# Reading a minibinder's interface with ribonuclease VapC

The target is ribonuclease VapC from Actinomycetes: MNDRYLIDKSALARYPKPAVRAVIDPLHNAGLLAVCGAVELEILHSARSKADAERIRDEMRGFDWLPTPDEAWDRALDVQTRLITVGNWKALSVSDLVIAATAERHGATVLHYDGDYDMIAGVTGQPTRWVVSPGTAD

The starting design is a 72-residue helical minibinder: LLEILDKFNYDEIKRIQKILRKFLNKKFDKIEDYLAENGSSEERTAVRMLAHKIMVEARRIFAIAAERAAAR

The predicted pose of the binder on its target:
Amino acid sequence: MNDRYLIDKSALARYPKPAVRAVIDPLHNAGLLAVCGAVELEILHSARSKADAERIRDEMRGFDWLPTPDEAWDRALDVQTRLITVGNWKALSVSDLVIAATAERHGATVLHYDGDYDMIAGVTGQPTRWVVSPGTAD
Amino acid sequence: LLEILDKFNYDEIKRIQKILRKFLNKKFDKIEDYLAENGSSEERTAVRMLAHKIMVEARRIFAIAAERAAAR
């Protein structure tokens, strides 16, 4: 490990923006970016055809792979329970919880453009990183 | 390993990378398909991780080689 990033769809979707490419490209070329099953599921959900899905899957192999074991699912459920206690769990997507738990388990930082990760980090204390400053890549 | 690539220009390096990536992805697809029907959950996870590690390392090598060629 060291400085690996688990990249979320919110950051990848903004890749066409030059400021986002300037952050992503060096990390990608250095082998410091990873994906997990939840990220892949979300990206493949948006595929327009079988050929597009095959191309996306080929692209995803260019990222490191972080598996999501049962312990990460247990952690995601625990975090959700804590957020239920404060009444704000419905604002989060299910995938955000799983992605954050996967990153936490592997000591990776979530690389994102989604304020939900700030909320999760408020519970877990895990490192998360905006790919660019909030409000600059809307 | 990078030294092997130093004799190629930028466009040649990108072409070699594209060819290699295409054929490796086809092989990994076939292995993953085989394991989906014939492998344990643990075997599928291990092979997926290994395939990603191989492709990441190849990308790192080609990125450095392309950078060197652009500087020449």

The site combines a charged target helix, carrying Glu54, Arg57, Asp58 and Arg61, with the loop that follows it through Phe63, Asp64 and Trp65. The target's Glu40 and its stretch from His28 to Gly31 complete the surface. Binder helix 2 faces the charged helix, while helix 3 runs across the loop.

All structures here are computer models, and all binding outcomes are predicted from them rather than measured. Each variant mutates the baseline, the best binder so far, and is judged against it.

## The middle of helix 3

Which way does binding move with His52→Glu? It is predicted to deteriorate sharply. The binder's His52 hydrogen-bonds to the target backbone at Met60 and Phe63 and rests against Arg61 and Trp65. With glutamate, no reliable complex emerges. A carboxylate cannot donate hydrogen bonds or offer a ring for packing, and either lack could explain this.

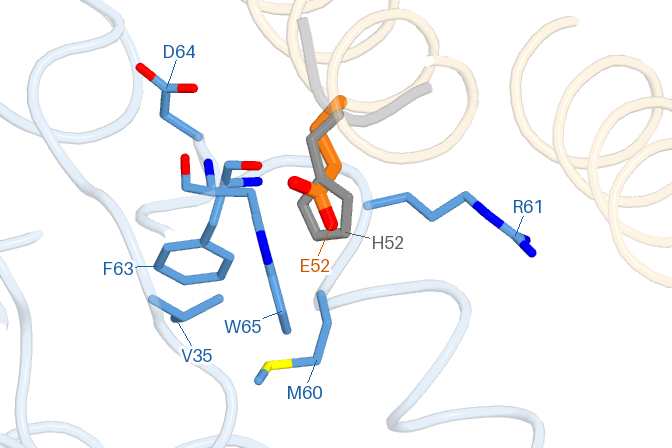
His52→Glu near target Met60, Arg61, Phe63 and Trp65, with the old side chain gray, the new one orange and target residues blue. The close-ups each come from a single predicted structure, whose polar contacts are dashed; only those that persist from model to model count as bonds in the text.

Would Met49→Tyr, His52→Arg and Val56→Arg make the binder worse or better? Neither, by prediction, so the baseline stays. Arg52 gives up histidine's backbone hydrogen bonds but forms a salt bridge with target Glu40. Arg56 pairs with target Asp64, which the binder's Lys53 releases, and Tyr49 leans on target Trp65. The gains may simply offset the losses.

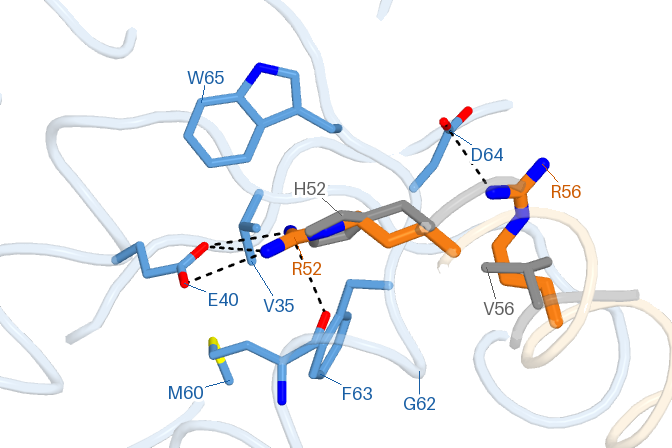
His52→Arg and Val56→Arg beside target Glu40, Phe63, Asp64 and Trp65.

## Position 48 and the wider binding face

What would you anticipate from Arg21→Lys, Phe28→Gln and Arg48→Ala? A large predicted decline, with no dependable placement on the target. Alanine cannot reproduce Arg48's salt bridge to target Glu40 or its reach along Trp65, and glutamine removes the ring that lies against target Arg61. Binder Arg21 only grazes the target, so the other two mutations are likelier causes.

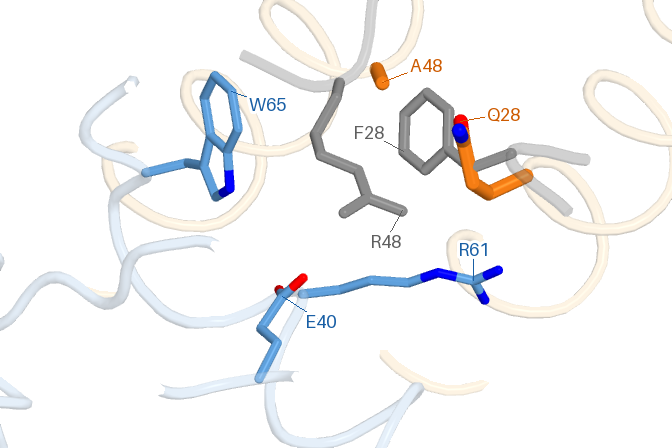
Arg48→Ala and Phe28→Gln with target Glu40, Arg61 and Trp65.

Up, down or flat: where do Asn25→Val, Asp29→Glu and Arg48→Glu take binding? Far down in the prediction, leaving the complex uncertain. Glu48 would face target Glu40 with a like charge, and valine cannot make Asn25's hydrogen bond to target Arg61. Both may matter, whereas position 29 at least keeps its charge.

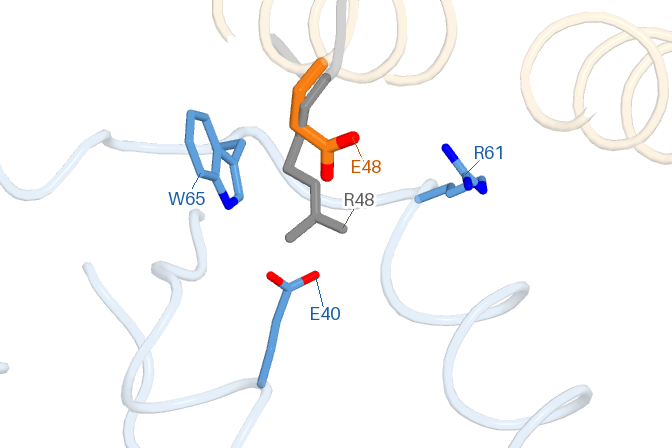
Arg48→Glu with target Glu40, Arg61 and Trp65.

In which direction do Arg48→Phe, Arg60→Tyr and Ala63→Leu shift binding? Modelled binding deteriorates greatly, and no convincing arrangement appears. Phenylalanine cannot form the salt bridge to target Glu40. Farther along helix 3, Arg60 lies against target Ala30 and Gly31, and Ala63 against target Asn29, where a rigid ring and a larger branched chain may fit poorly.

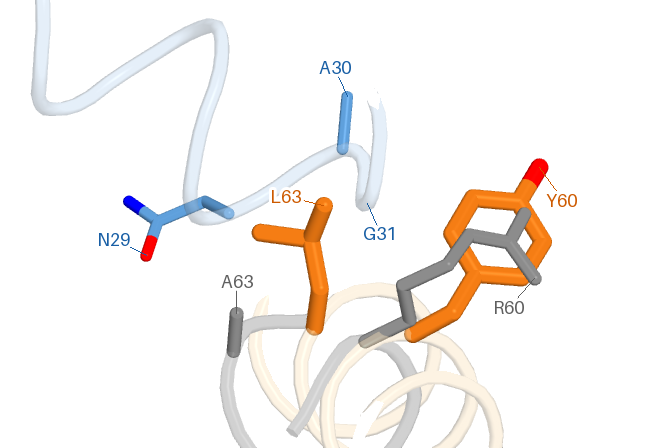
Arg60→Tyr and Ala63→Leu opposite target Asn29, Ala30 and Gly31.

Suppose we make Arg48→Lys, Lys53→Pro and Val56→Ala: worse or better? Much worse, as computed, with no trustworthy fit. Proline removes Lys53's salt bridge to target Asp64 and probably distorts helix 3. Alanine offers less surface where Val56 meets target Gly31, Phe63 and Asp64. Lys48 preserves the charge, but its own effect cannot be separated out.

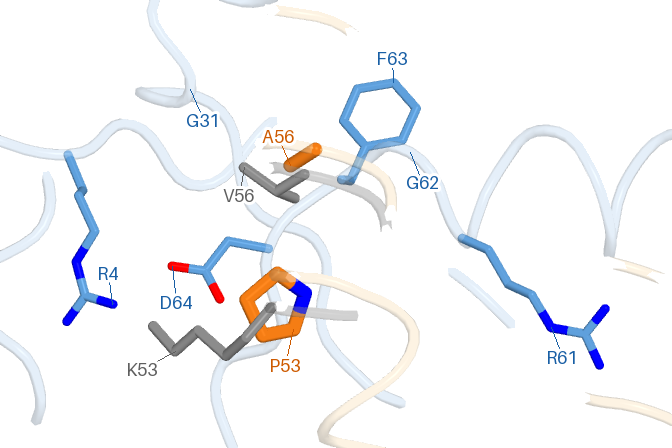
Val56→Ala and Lys53→Pro near target Arg4, Gly31, Phe63 and Asp64.

## Helix 2 and its neighbours across the site

What should we expect from Arg21→Lys, Asp29→Tyr and Arg60→Tyr? A steep decline in predicted binding, without a well-defined complex. The binder's Asp29 forms salt bridges with target Arg57 and Arg61, though it also sits near the like-charged Asp58. Tyrosine can pair with none of these charges. The second tyrosine, opposite target Ala30 and Gly31, may share the blame.

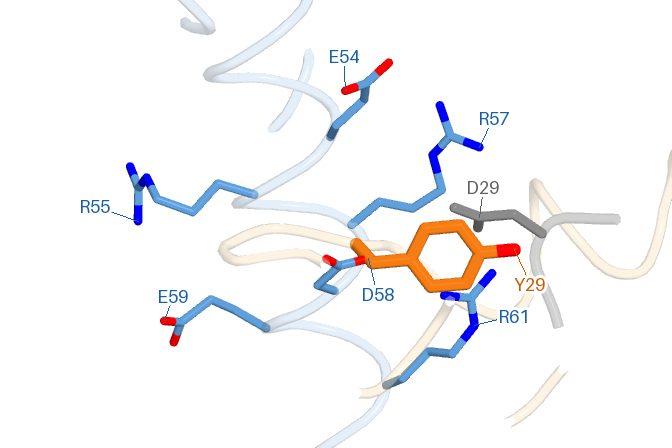
Asp29→Tyr, laid onto the earlier design's pose, near target Glu54, Arg57, Asp58 and Arg61.

Does Asp29→Arg send binding up, send it down or leave it flat? Up, by prediction. The binder trades this position's bridges to target Arg57 and Arg61 for one to target Asp58, and the longer side chain also lies against target Glu54. Turning a repulsion into an attraction probably helps. Arg29 enters the baseline.

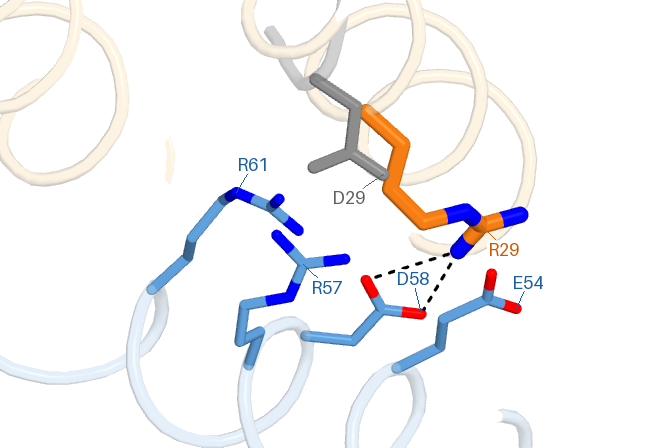
Asp29→Arg among target Glu54, Arg57, Asp58 and Arg61.

How does binding respond to Arg48→Lys, Met49→Lys and Val56→Ile? It is computed to deteriorate severely. Yet Lys48 still meets target Glu40 and Trp65, Lys49 rests on that tryptophan, and Ile56 keeps valine's partners. The binder's Arg59 does lose a hydrogen bond to target Asn29, but the contacts hardly explain so large a drop.

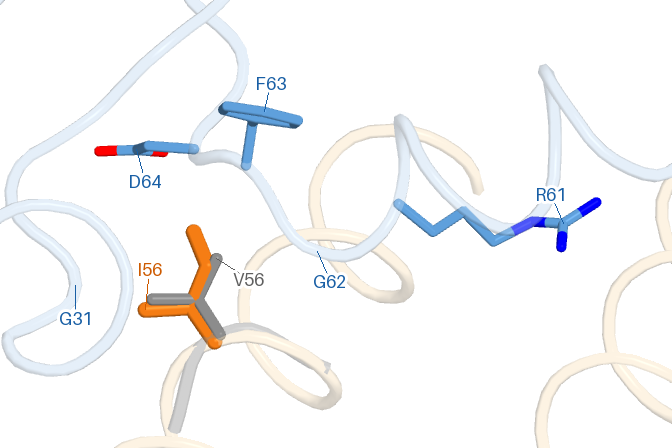
Val56→Ile beside target Gly31, Phe63 and Asp64.

Would the binder fare worse or better with Arg29→Asp, Met49→Gln and Ala58→Gln? Far worse in the model, which cannot place it reliably. Aspartate restores the like charge near target Asp58, though the starting design docks despite that. Binder Met49 only brushes target Trp65 and Ala58 has no lasting contact, so any further harm may be indirect.

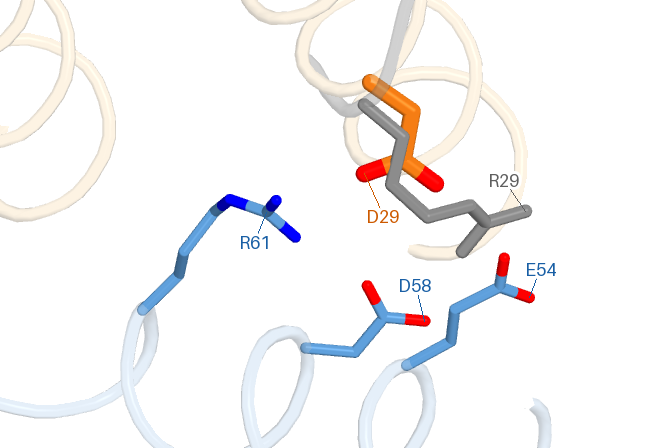
Arg29→Asp, superimposed on the earlier design's pose, with target Glu54, Asp58 and Arg61.

If you tried Asn25→Gln, Arg29→Gln and Arg48→Lys, what would you anticipate? The prediction is a major decline, with the docking in doubt. Neutral Gln29 forfeits the salt bridge to target Asp58. The other two mutations conserve chemistry but alter reach, which could disturb the bonds to target Arg61 and Glu40.

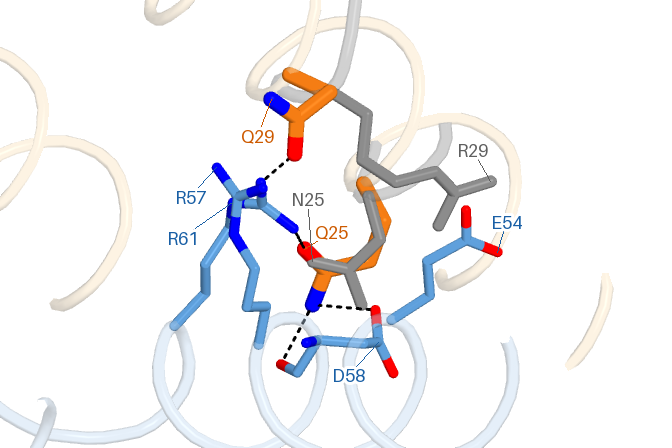
Asn25→Gln and Arg29→Gln facing target Glu54, Arg57, Asp58 and Arg61.

Up, down or flat for Phe28→Ala, Arg29→Met and Met49→Gln? Predicted binding goes far down, and no clear binding mode remains. Methionine is long but has no charge to offer target Asp58, while alanine takes the aromatic ring away from target Arg61. Helix 2 plausibly loses two adjacent holds, whereas Met49 has little contact to lose.

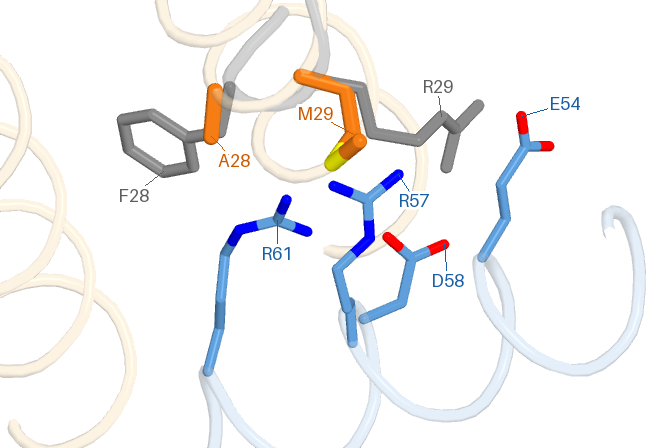
Arg29→Met and Phe28→Ala, laid onto the earlier design's pose, with target Glu54, Arg57, Asp58 and Arg61.

## Around the target's Trp65 and Arg61, and the scaffold behind

Which way do Arg21→Leu, Met49→Gln and Ala51→Ser move binding? It is predicted to improve. Leu21 makes no persistent contact, Gln49 skims target Trp65 and Pro67, and Ser51 just reaches target Arg57 and Arg61. Elsewhere, binder His52 gains a hydrogen bond to target Arg57, and binder Arg59 settles against target Gly62. This suggests a subtle reseating, for which no single mutation can be credited. All three are carried forward.

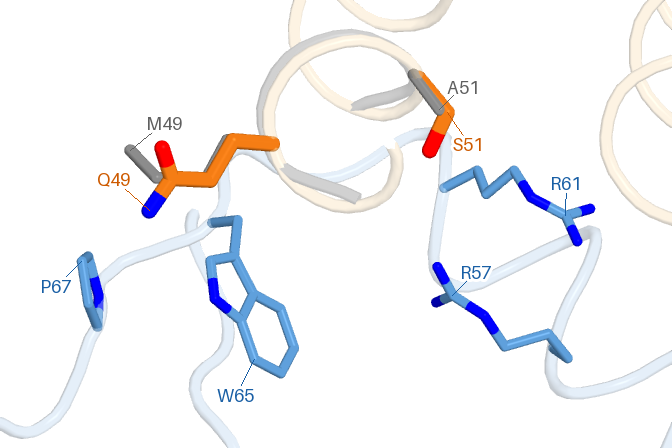
Met49→Gln and Ala51→Ser near target Arg57, Arg61, Trp65 and Pro67.

Is a variant with Phe28→Met, Arg48→Glu and Gln49→Ser worse or better? Much worse, by prediction. Met28 still touches target Arg61, and Ser49 gives up only faint contacts. Glu48 stays against target Trp65 but now confronts target Glu40 with a like charge, the likeliest culprit. The binder's His52 also loses its hydrogen bond to target Arg57.

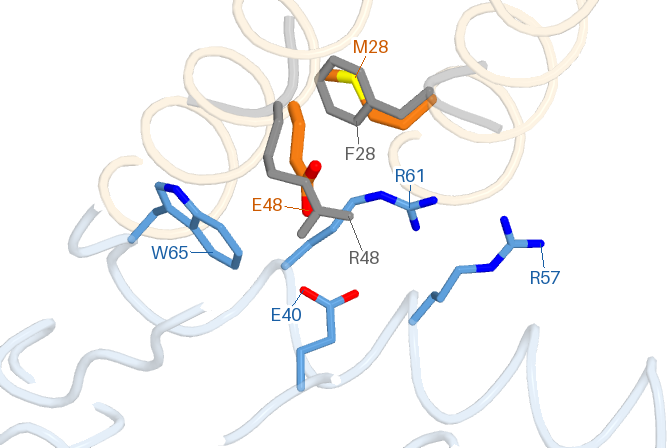
Arg48→Glu and Phe28→Met with target Glu40, Arg57, Arg61 and Trp65.

What outcome would you expect from Lys7→Phe, Ile19→Lys and Met55→Val? A predicted improvement. Binder positions 7 and 19 have no sustained contact before or after, and Val55 rests on target Arg61 as methionine does. Binder His52 gains packing against target Met60, and Val56 against target Gly62. A shorter residue 55 might let helix 3 sit closer, although the other mutations could act through the fold. All three join the baseline.

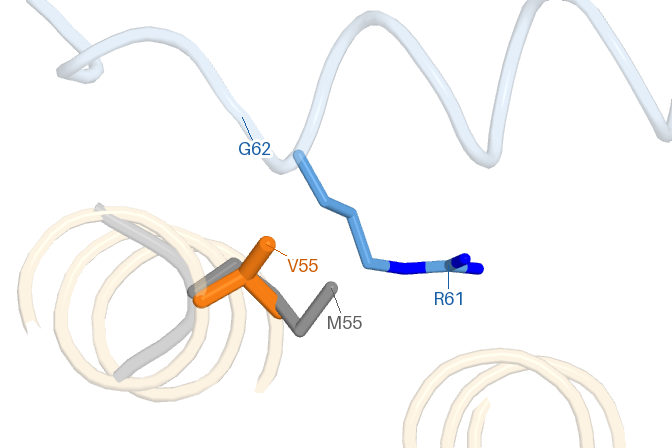
Met55→Val beside target Arg61 and Gly62.

With Phe28→Lys, Arg48→Glu and Val56→Met, is binding up, down or flat? Steeply down, as modelled, with no credible complex. Lys28 would bring a positive charge to target Arg61, and Glu48 a negative one to target Glu40. Methionine may also be awkward where Val56 nestles against target Gly62 and Phe63.

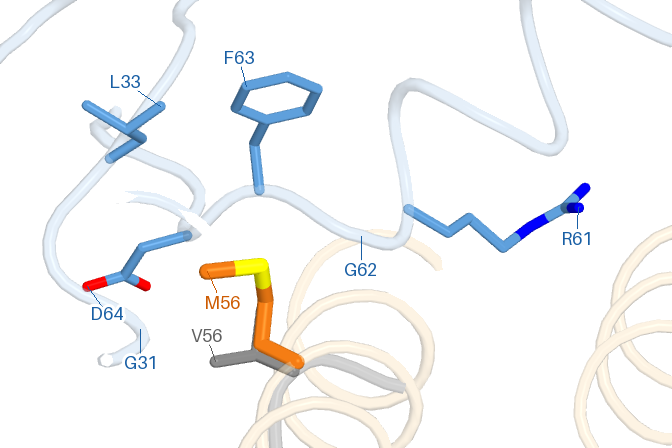
Val56→Met, superimposed on the earlier design's pose, near target Gly31, Gly62, Phe63 and Asp64.

In which direction, if any, does Ile13→Val change binding? Essentially no change is predicted, and the baseline keeps isoleucine. Neither side chain at this helix 2 position steadily engages the target, and the fold presumably tolerates one carbon fewer.

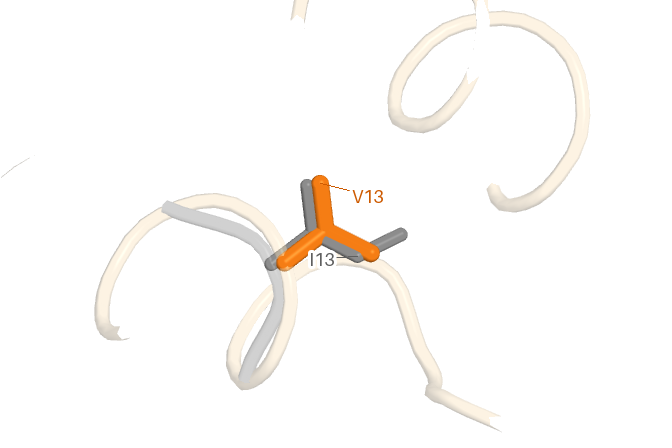
Ile13→Val, with no target residue close enough to be drawn.

## Helix 3 beside the target's His28

Would Phe28→Tyr, Val56→Ala and Arg59→Tyr make binding worse or better? Far worse, according to the prediction. Tyr28 keeps the contact with target Arg61, and Ala56 even adds a backbone-to-backbone hydrogen bond to that residue. Tyr59 lies against target His28 and Gly62 but lacks arginine's hydrogen bond to His28. That loss may contribute, though the contacts explain the result only partly.

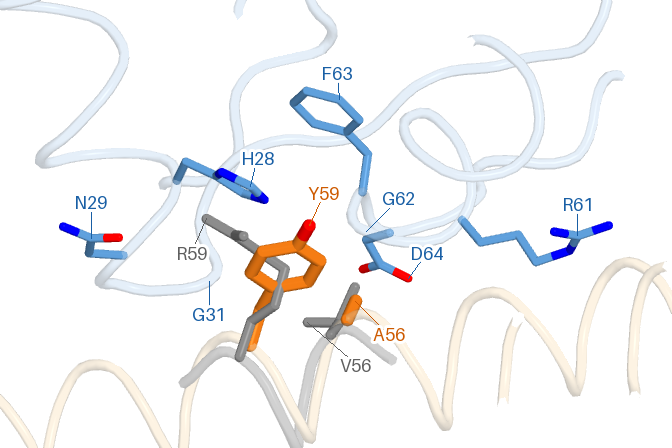
Val56→Ala and Arg59→Tyr with target His28, Arg61, Gly62 and Phe63.

What do you anticipate from Asn25→Lys, Val56→Thr and Arg59→Val? A large computed decline. Lys25 and Val59 stay in contact but lose the hydrogen bonds to target Arg61 and His28, respectively, and binder His52 lets go of target Arg57. Thr56 adds hydrogen bonds to the target backbone at Phe63 and Asp64, and binder Arg29 gains a salt bridge to target Glu54. Apparently these new bonds do not make up for the old.

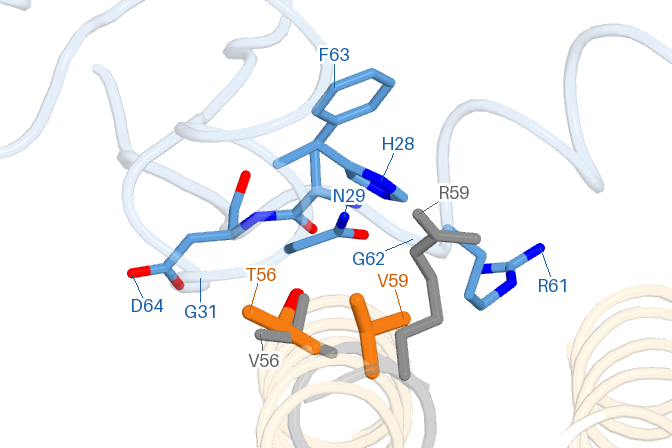
Val56→Thr and Arg59→Val with target His28, Gly31, Phe63 and Asp64.

## The whole interface

The best design carries Lys7→Phe, Ile19→Lys, Arg21→Leu, Asp29→Arg, Met49→Gln, Ala51→Ser and Met55→Val. It is predicted to bind far better than the starting design, and its interface is modelled with confidence.

Its sequence is: LLEILDFFNYDEIKRIQKKLLKFLNKKFRKIEDYLAENGSSEERTAVRQLSHKIVVEARRIFAIAAERAAAR

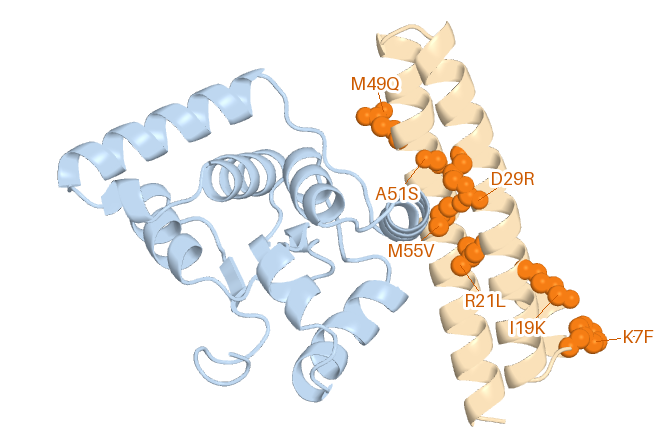
The whole final complex, with the target pale blue, the binder pale orange and the side chains that differ from the start as orange spheres.

What, then, does this target want from a binder? On helix 2, the predictions favor arginine at 29 to pair with target Asp58, the only gain traced to a single mutation. They also favor surrounding target Arg61 with a hydrogen bond from Asn25, an aromatic ring from Phe28 and a negative charge from Glu32, although that glutamate is never varied.

On helix 3, they favor histidine at 52, which bonds to the target's backbone and Arg57 while resting against its Arg61 and Trp65. Arginine suits position 48, between target Glu40 and Trp65: every variant replacing it fares far worse, even with lysine, though always alongside other mutations. With the same caution, the predictions favor a compact valine at 56 against target Gly62 and Phe63, and arginine at 59 to hydrogen-bond with target His28. Arginines at 52 and 56 are tolerated in one combination but bring no gain. Gln49, Ser51 and Val55 belong to favorable groups of mutations that leave these central residues intact.

The predictions argue against acids at binder positions 29, 48 and 52, and more tentatively against proline within helix 3 or tyrosine at 60. They also discourage trading established hydrogen bonds for new contacts on the assumption that any bond will serve equally well.